Client: The target is a bacterial DUF4160 domain-containing protein: MPELCRFLGIIIQMYFNDHMPPHFHAIYNDLEGIFELSTFQMLEGNLPARVKGLVIEWATLHKQELIDNWNSLTKTGMYKKIAPLV

The starting antibody Fv, numbered sequentially along each chain, is: VH: EVQLVQSGAEVKKPGASVKVSCKASGYTFTRAAIHWVRQAPGQGLEWIGGILPRYDISKYRQKFQGRVTMTADTSTSTVYMELSSLRSEDTAVYYCARGEVDRLGVVVVSGLDVWGQGTLVTVSS VL: DVQVTQSPSSLSASVGDRVTITCRSSQSLLVSSGTSQLSWYLHKPGKAPQLLIYEATKRLSGVPDRFSGSGSGTDFTLTISSLQPEDFATYYCMQHDEDPYTFGQGTKVEIK

In silico complex, binder last:
């Protein structure tokens, strides 16, 4: 599964799912949230509010990179890692 | 001027705990993570973990998991690192260091750009 | 965990010498922005480490221009173009692409 980023115990993953709008996954301590790329609304899952806030902050900084990865994953299966929050 | 000022040296016996403070000034405390790095005598630098005060989210290197706790007090702009069940091999200088600062959606410096002065912790029997 | 390995572990040099230190990562540190998540630090006994280079190639404000970083992905180099007396220290690379963040073992630059 493509891992785009990992920081502060949060793992960001992206893979194609043809019955959902463009999205990414955030994983934290066995919990998972699925976020829509266009709105960063959490479509599915359950994350603590503080983790959700951090994920959205990170995603906002990297929105274009997330969109580019979605497009390349769906077309060629290729992706690039995105800079973590340090 | 951005500063991180740490608490003073500690001498502890094996099995005790130590709590080191790191007071930040000169920047918006909640916008950057604080990392802890140590150096044992004759050894290199070792990352222990980090905490992001804005969200109270922390991550520790696995070898310290269960023995280290990092906390932040936003009212005093201070981070604490507590290390328990001390052993002689925990003797080291402990540093806090500031991570990247988000400034209007732009990361200015990606790395540990400001460091505290260090805190010597000596664990001796 | 990502391993970073420095070479050499130590070197002897004279003032005015060109010094080159390498750092190799067990996996690529390159991210989509085109930068590599690697930083270089200078450390003297009794003092805090100092950041020199971030994102592999970018010199921190206030760091002398004799320090330069190069490389991308897995192979990185710190160069000191003309060694000064204050440059005798131990140098570390650190990867911060994924936690746990890891340092190289250090390179001690000693006076010849």
């Amino acid at each position: 599964m493509p891992e785009l980023c990992r920081f502060l115990g949060i793992i960001i993953q992206m893979y194609f799912n043809d019955h959902m709008p463009p999205h990414f996954h955030a994983i934290y301590n066995d919990l998972e949230g699925i976020f829509e790329l266009s709105t960063f609304q959490m479509l599915e899952g359950n994350l603590p509010a503080r983790v959700k806030g951090l994920v959205i902050e990170w995603a906002t900084l990297h929105k274009q990179e997330l969109i580019d990865n979605w497009n390349s994953l769906t077309k060629t299966g290729m992706y690039k890692k995105i800079a973590p929050l340090v | 001027e951005v500063q991180l000022v740490q608490s003073g040296a500690e001498v502890k016996k094996p099995g005790a705990s130590v709590k080191v403070s790191c007071k930040a000034s000169g920047y918006t405390f909640t916008r950057a993570a604080i990392h802890w790095v140590r150096q044992a005598p004759g050894q290199g630098l070792e990352w222990i973990g980090g905490i992001l005060p804005r969200y109270d989210i922390s991550k520790y290197r696995q070898k310290f998991q269960g023995r280290v706790t990092m906390t932040a007090d936003t009212s005093t702009s201070t981070v604490y690192m507590e290390l328990s069940s001390l052993r002689s091999e925990d003797t080291a200088v402990y540093y806090c260091a500031r991570g990247e600062v988000d400034r209007l959606g732009v990361v200015v410096v990606s790395g540990l750009d400001v460091w505290g002065q260090g805190t010597l912790v000596t664990v001796s029997s | 965990d990502v391993q970073v390995t420095q070479s050499p572990s130590s070197l002897s040099a004279s003032v005015g010498d060109r010094v080159t230190i390498t750092c190799r990562s067990s996996q690529s540190l390159l991210v989509s922005s085109g930068t590599s998540q690697l930083s270089w630090y200078l450390h003297k006994p009794g003092k805090a480490p100092q950041l020199l280079i971030y994102e592999a190639t970018k010199r921190l404000s206030g760091v002398p221009d004799r320090f330069s970083g190069s490389g991308s992905g897995t192979d990185f180099t710190l160069t000191i173009s003309s060694l000064q007396p204050e440059d005798f220290a131990t140098y570390y690379c650190m990867q911060h692409d994924e936690d746990p963040y890891t340092f190289g073992q250090g390179t001690k630059v000693e006076i010849k």

Consultant: Every structure and binding outcome here is computed, not measured.

Client: The first step combines VH p.Gly99Gln in CDR-H3 with VL p.His96Asn in CDR-L3. Which binds more tightly, this variant or our reference, the starting design?

Consultant: The reference, by a wide predicted margin. There, VL His96 rests against target Val86, which VH Gly99 just grazes. The variant has no reliable pose, and this step cannot separate the two mutations.

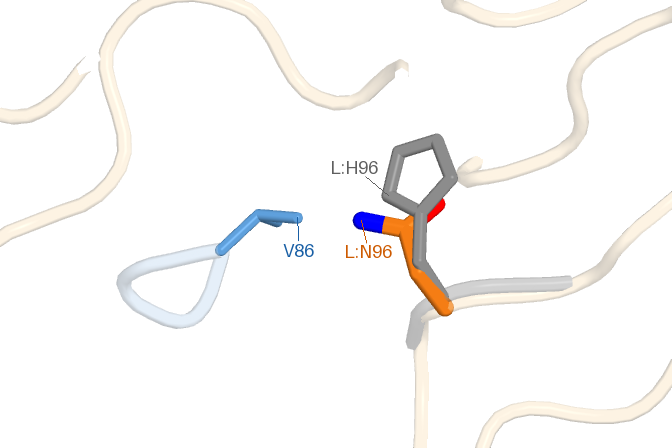
VL p.His96Asn beside target Val86, overlaid on the reference pose, with the old side chain gray, the new one orange and target residues blue. These views use one predicted model apiece and draw its polar contacts as dashes; the text goes by what most predictions agree on, which may be fewer bonds.

Client: If VL p.Asp97Trp in CDR-L3 were the only difference, would binding stay the same?

Consultant: No, it is predicted to fall sharply. VL Asp97 forms a salt bridge with target Lys81. Tryptophan removes the charge and may be too bulky, but without a dependable pose that is only an inference.

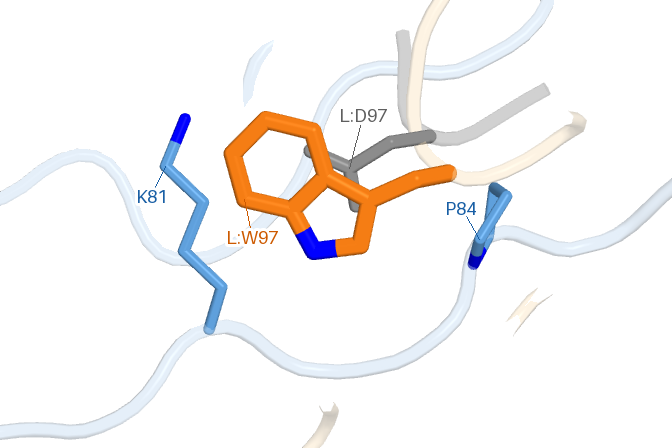
VL p.Asp97Trp with target Lys81 and Pro84.

Client: Is it correct that VH p.Ile57Val in CDR-H2 outperforms the reference?

Consultant: No, it is predicted to underperform badly. VH Ile57 nestles against target Leu8, Arg50, Val51 and Leu54. Valine is just one carbon smaller, yet the variant cannot be placed confidently, suggesting that this largely hydrophobic patch needs a close fit.

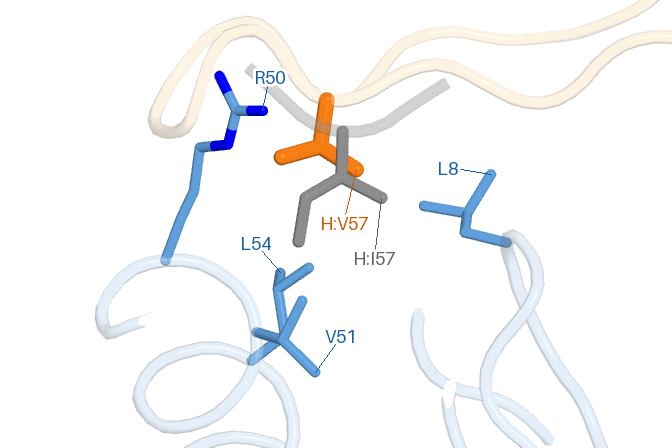
VH p.Ile57Val with target Leu8, Arg50, Val51 and Leu54.

Client: Could VH p.Gly99Gln alone boost binding?

Consultant: No, in this design it greatly reduces predicted binding. Glycine's light touch on target Val86 gives way to an uncertain pose. This mutation suffices for a loss like that in the first step, so the effect of VL p.His96Asn remains unknown.

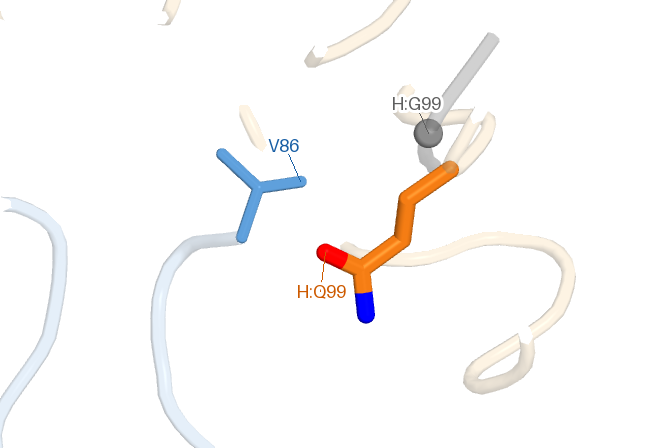
VH p.Gly99Gln with target Val86.

Client: Imagine a version differing only by VL p.Asp97Leu. How would its affinity compare?

Consultant: Predicted affinity is higher, and it becomes the reference. Leucine gives up the salt bridge and merely brushes target Arg6, Lys81 and Pro84, while VL Ser28 loses its backbone hydrogen bond to target Lys81. These contacts don't explain the gain, but the bridge appears dispensable, pointing to size or shape as tryptophan's problem.

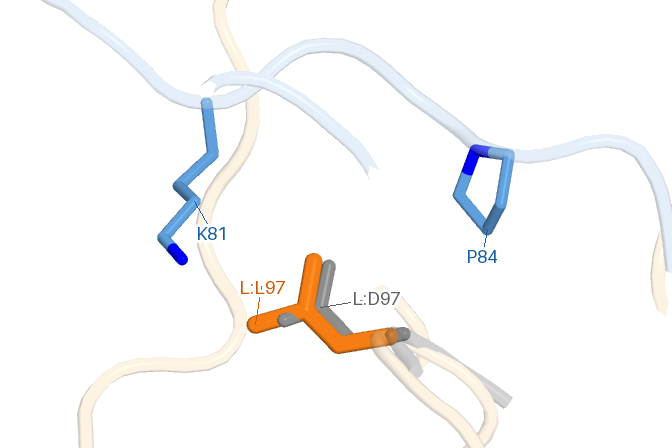
VL p.Asp97Leu with target Lys81 and Pro84.

Client: Take VH p.Tyr55Leu in CDR-H2 with VL p.Glu98Pro in CDR-L3. Does that variant or the reference bind more tightly?

Consultant: The reference is predicted to, by far. VH Tyr55 lies along the target helix at Arg50, Gly53, Leu54 and Glu57, hydrogen bonding to the last. VL Glu98 contacts target Arg6, near the like charge of target Glu3. The variant has no trustworthy pose; losing the ring or constraining the loop could each be responsible.

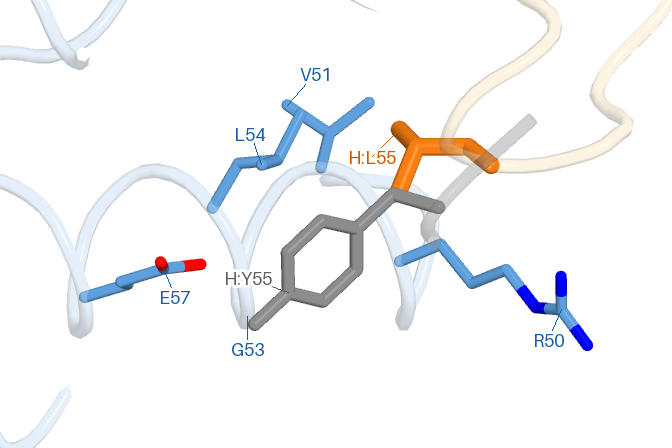
VH p.Tyr55Leu with target Arg50, Gly53, Leu54 and Glu57.

Client: With VH p.Asp102Pro in CDR-H3 and VL p.Asp99Glu in CDR-L3, would binding remain the same?

Consultant: No, predicted binding increases, and both mutations join the reference. VH Asp102 has no consistent contact, whereas proline sits against target Leu61 and Leu85, and VH Leu104 now also meets that Leu61. VL Asp99 leans on target Arg6; the longer glutamate reaches target Phe7 and hydrogen bonds to the backbone of Leu8 and Gly9. VL Glu98 loses contact with target Arg6. Nonpolar packing and extra reach may both help, but neither is isolated.

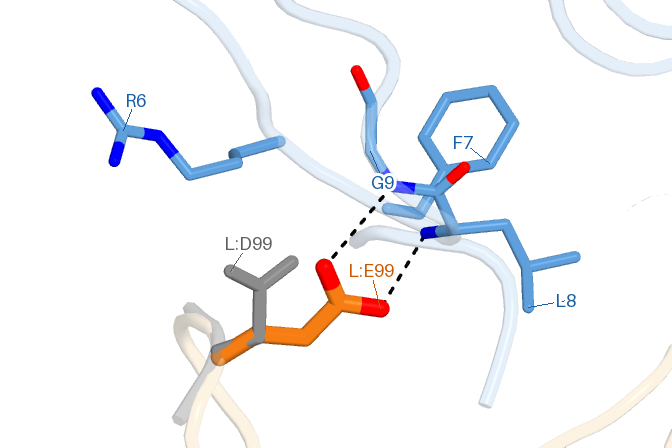
VL p.Asp99Glu with target Arg6, Phe7, Leu8 and Gly9.

Client: Is it fair to say that VH p.Ile57Tyr, with VH p.Gly111Tyr in CDR-H3, beats the reference?

Consultant: No, its modelled binding is far weaker, with no convincing pose. In the reference, VH Ile57 fits against target Arg50, Val51 and Leu54, and VH Gly111 skims target Val86. Either site may lack room for an aromatic ring.

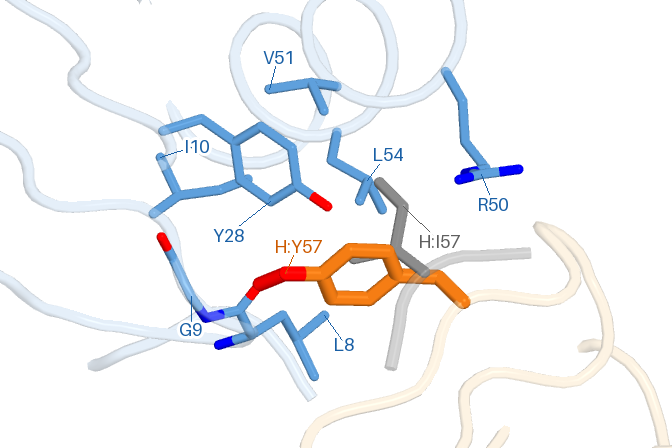
VH p.Ile57Tyr with target residues including Leu8, Arg50, Val51 and Leu54.

Client: Could VL p.Ser32Asp in CDR-L1 strengthen binding?

Consultant: No, a large drop is predicted. VL Ser32 tucks against target Glu65 and Lys80, hydrogen bonding to Glu65 and the target's Lys81 backbone. With aspartate, the pose shifts and this position holds no stable contact. Repulsion from target Glu65 is a plausible contributor.

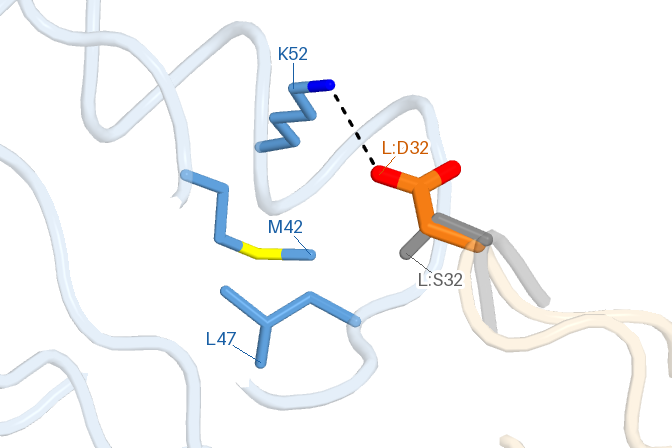
VL p.Ser32Asp with target Met42, Leu47 and Lys52, the reference binder overlaid on the variant's pose.

Client: Suppose only VH p.Glu100Pro in CDR-H3 differs. How does affinity compare?

Consultant: Predicted affinity is comparable, so the reference stays. VH Glu100 lies against target Leu85 and Val86, sharing a backbone hydrogen bond with the latter. Proline only grazes that valine, while VH Ile57 gains contact with target Leu8. The glutamate's contacts seem inessential.

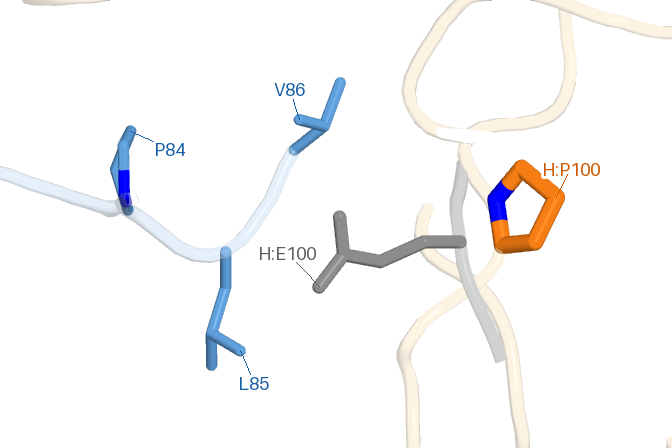
VH p.Glu100Pro with target Pro84, Leu85 and Val86.

Client: Which binds more tightly, VH p.Arg31Ser in CDR-H1 or the reference?

Consultant: Neither; they look equivalent in the predictions, and the mutation is not kept. Neither arginine nor serine steadily engages the target, which probably explains it. VH Ile57 again picks up target Leu8, without evident benefit.

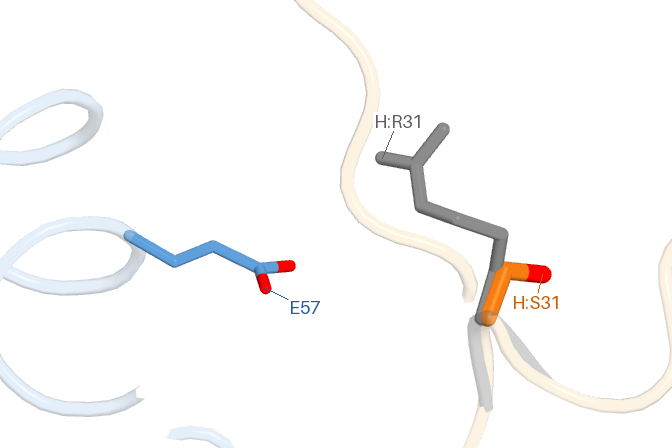
VH p.Arg31Ser with target Glu57.

Client: If VH p.Leu52Arg and VH p.Tyr55Phe, both in CDR-H2, were the only differences, would binding be unchanged?

Consultant: No, it is predicted to decrease. Arginine keeps leucine's contacts with target Leu8 and Leu54 and adds a salt bridge to target Glu57. Phenylalanine preserves the ring's packing but, lacking the hydroxyl, loses hydrogen bonds to target Glu57 and the Gly53 backbone. VH Glu100 also loses target Leu85. The missing hydroxyl, or a charge beside two leucines, may outweigh the new bridge.

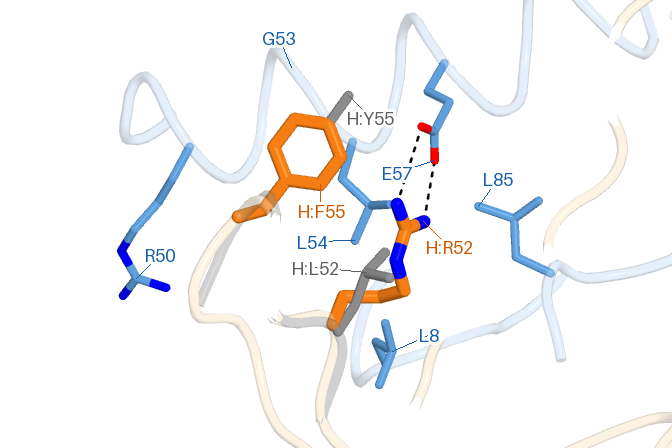
VH p.Leu52Arg and VH p.Tyr55Phe with target residues including Leu8, Gly53, Leu54 and Glu57.

Client: Is it correct that VL p.Val31Asp with VL p.Ser32Tyr, both in CDR-L1, outperforms the reference?

Consultant: No, it falls far behind in predicted binding and has no reliable pose. VL Val31 lies over target Lys81, Ile82 and Ala83, beside the hydrogen bonds of VL Ser32. Charging a nonpolar contact or crowding the serine's site could each be disruptive.

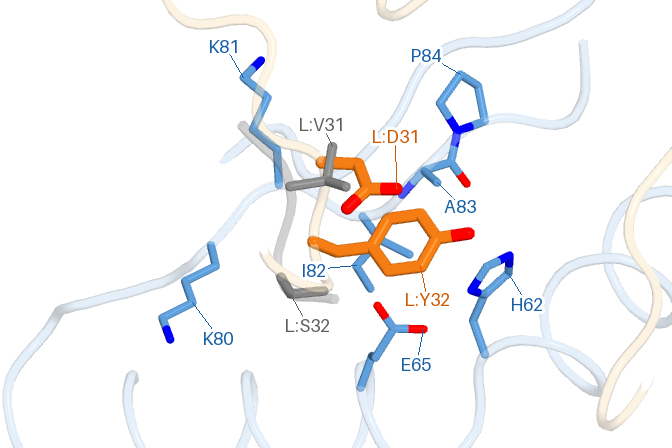
VL p.Val31Asp and VL p.Ser32Tyr overlaid on the reference pose, near target Glu65 and Lys80 through Pro84.

Client: Could VL p.Ser32Lys boost binding?

Consultant: No, predicted binding drops steeply. Lysine might seem to complement target Glu65, but serine's hydrogen-bonded arrangement gives way to an unsettled pose. Since both charges fare badly, this site probably depends on a small hydrogen-bonding side chain.

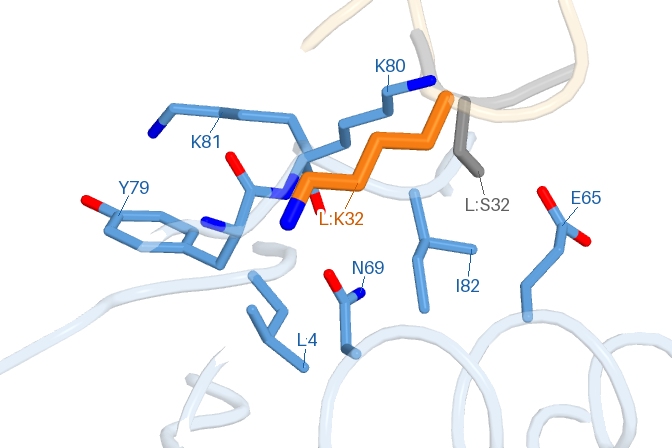
VL p.Ser32Lys overlaid on the reference pose, near target Glu65, Lys80 and Lys81.

Client: Imagine VH p.Glu100Asp together with VL p.Gln37Tyr in CDR-L1. How would affinity compare?

Consultant: Computed affinity is much lower, and the pose is uncertain. In the reference, VH Glu100 contacts target Leu85 and Val86, while VL Gln37 brushes target Ala83 and Pro84. Because VH position 100 tolerates proline, the bulky tyrosine is suspect, though aspartate is not cleared.

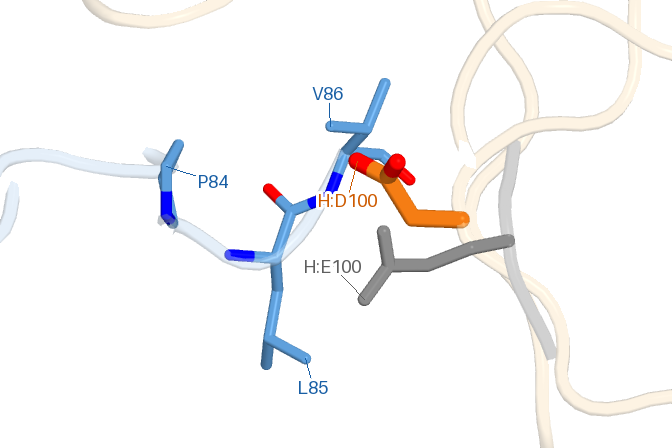
VH p.Glu100Asp overlaid on the reference pose, with target Pro84, Leu85 and Val86.

Client: Put VH p.Gly99Gln into the current reference. Which version binds more tightly?

Consultant: The variant is predicted to, and it becomes the reference. Glutamine packs against target Val86, which glycine hardly reaches. VH Ala33, Ile57 and Val101 gain contacts with target Val86, Leu8 and Leu85, respectively, while VH His35, Leu52 and Glu100 lose theirs with target Val86, Leu54 and Leu85. The same mutation fares far worse in the starting design, so its effect depends on the mutations kept since. Perhaps VH Pro102 shapes the loop to admit it, but no step tests that.

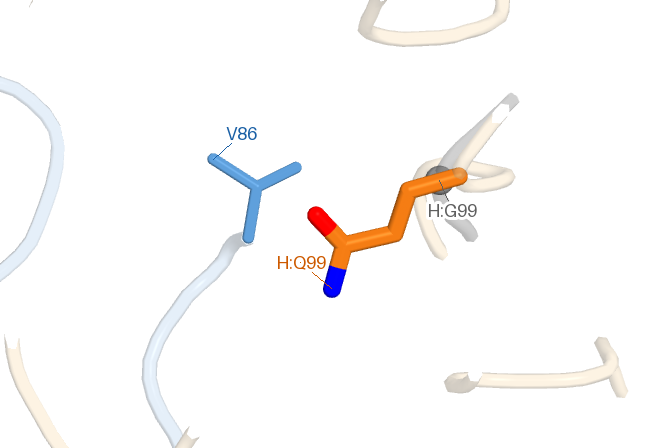
VH p.Gly99Gln beside target Val86.

Client: Which design is best overall?

Consultant: The one carrying VH p.Gly99Gln, VH p.Asp102Pro, VL p.Asp97Leu and VL p.Asp99Glu. It has a confidently modelled interface and far better predicted binding than the start: VH: EVQLVQSGAEVKKPGASVKVSCKASGYTFTRAAIHWVRQAPGQGLEWIGGILPRYDISKYRQKFQGRVTMTADTSTSTVYMELSSLRSEDTAVYYCARQEVPRLGVVVVSGLDVWGQGTLVTVSS VL: DVQVTQSPSSLSASVGDRVTITCRSSQSLLVSSGTSQLSWYLHKPGKAPQLLIYEATKRLSGVPDRFSGSGSGTDFTLTISSLQPEDFATYYCMQHLEEPYTFGQGTKVEIK

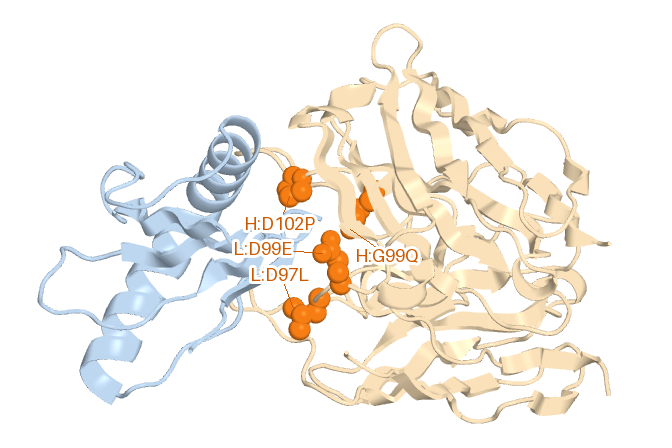
The whole final complex, with the target pale blue, the binder pale orange and side chains that differ from the start as orange spheres.

Client: What does this target want from a binder?

Consultant: Along the target helix from Arg50 to Glu57, the predictions favor a closely fitting isoleucine at VH 57. Tyrosine at VH 55 and leucine at VH 52 also look worth keeping, though that evidence comes from paired mutations. Around target Leu61, Leu85 and Val86, they favor packing by VH Pro102 and, in a compatible background, VH Gln99.

In VL, they favor small, polar Ser32 against target Glu65 and Lys81, probably with nonpolar VL Val31 alongside. Leucine suits VL 97, and glutamate at VL 99 reaches the target backbone at Leu8 and Gly9, although its benefit is not separated from that of VH Pro102.

They disfavor charge at VL 32, tryptophan at VL 97 and trimming VH Ile57. Overall, they appear to reward shape and well-placed hydrogen bonds more than added salt bridges.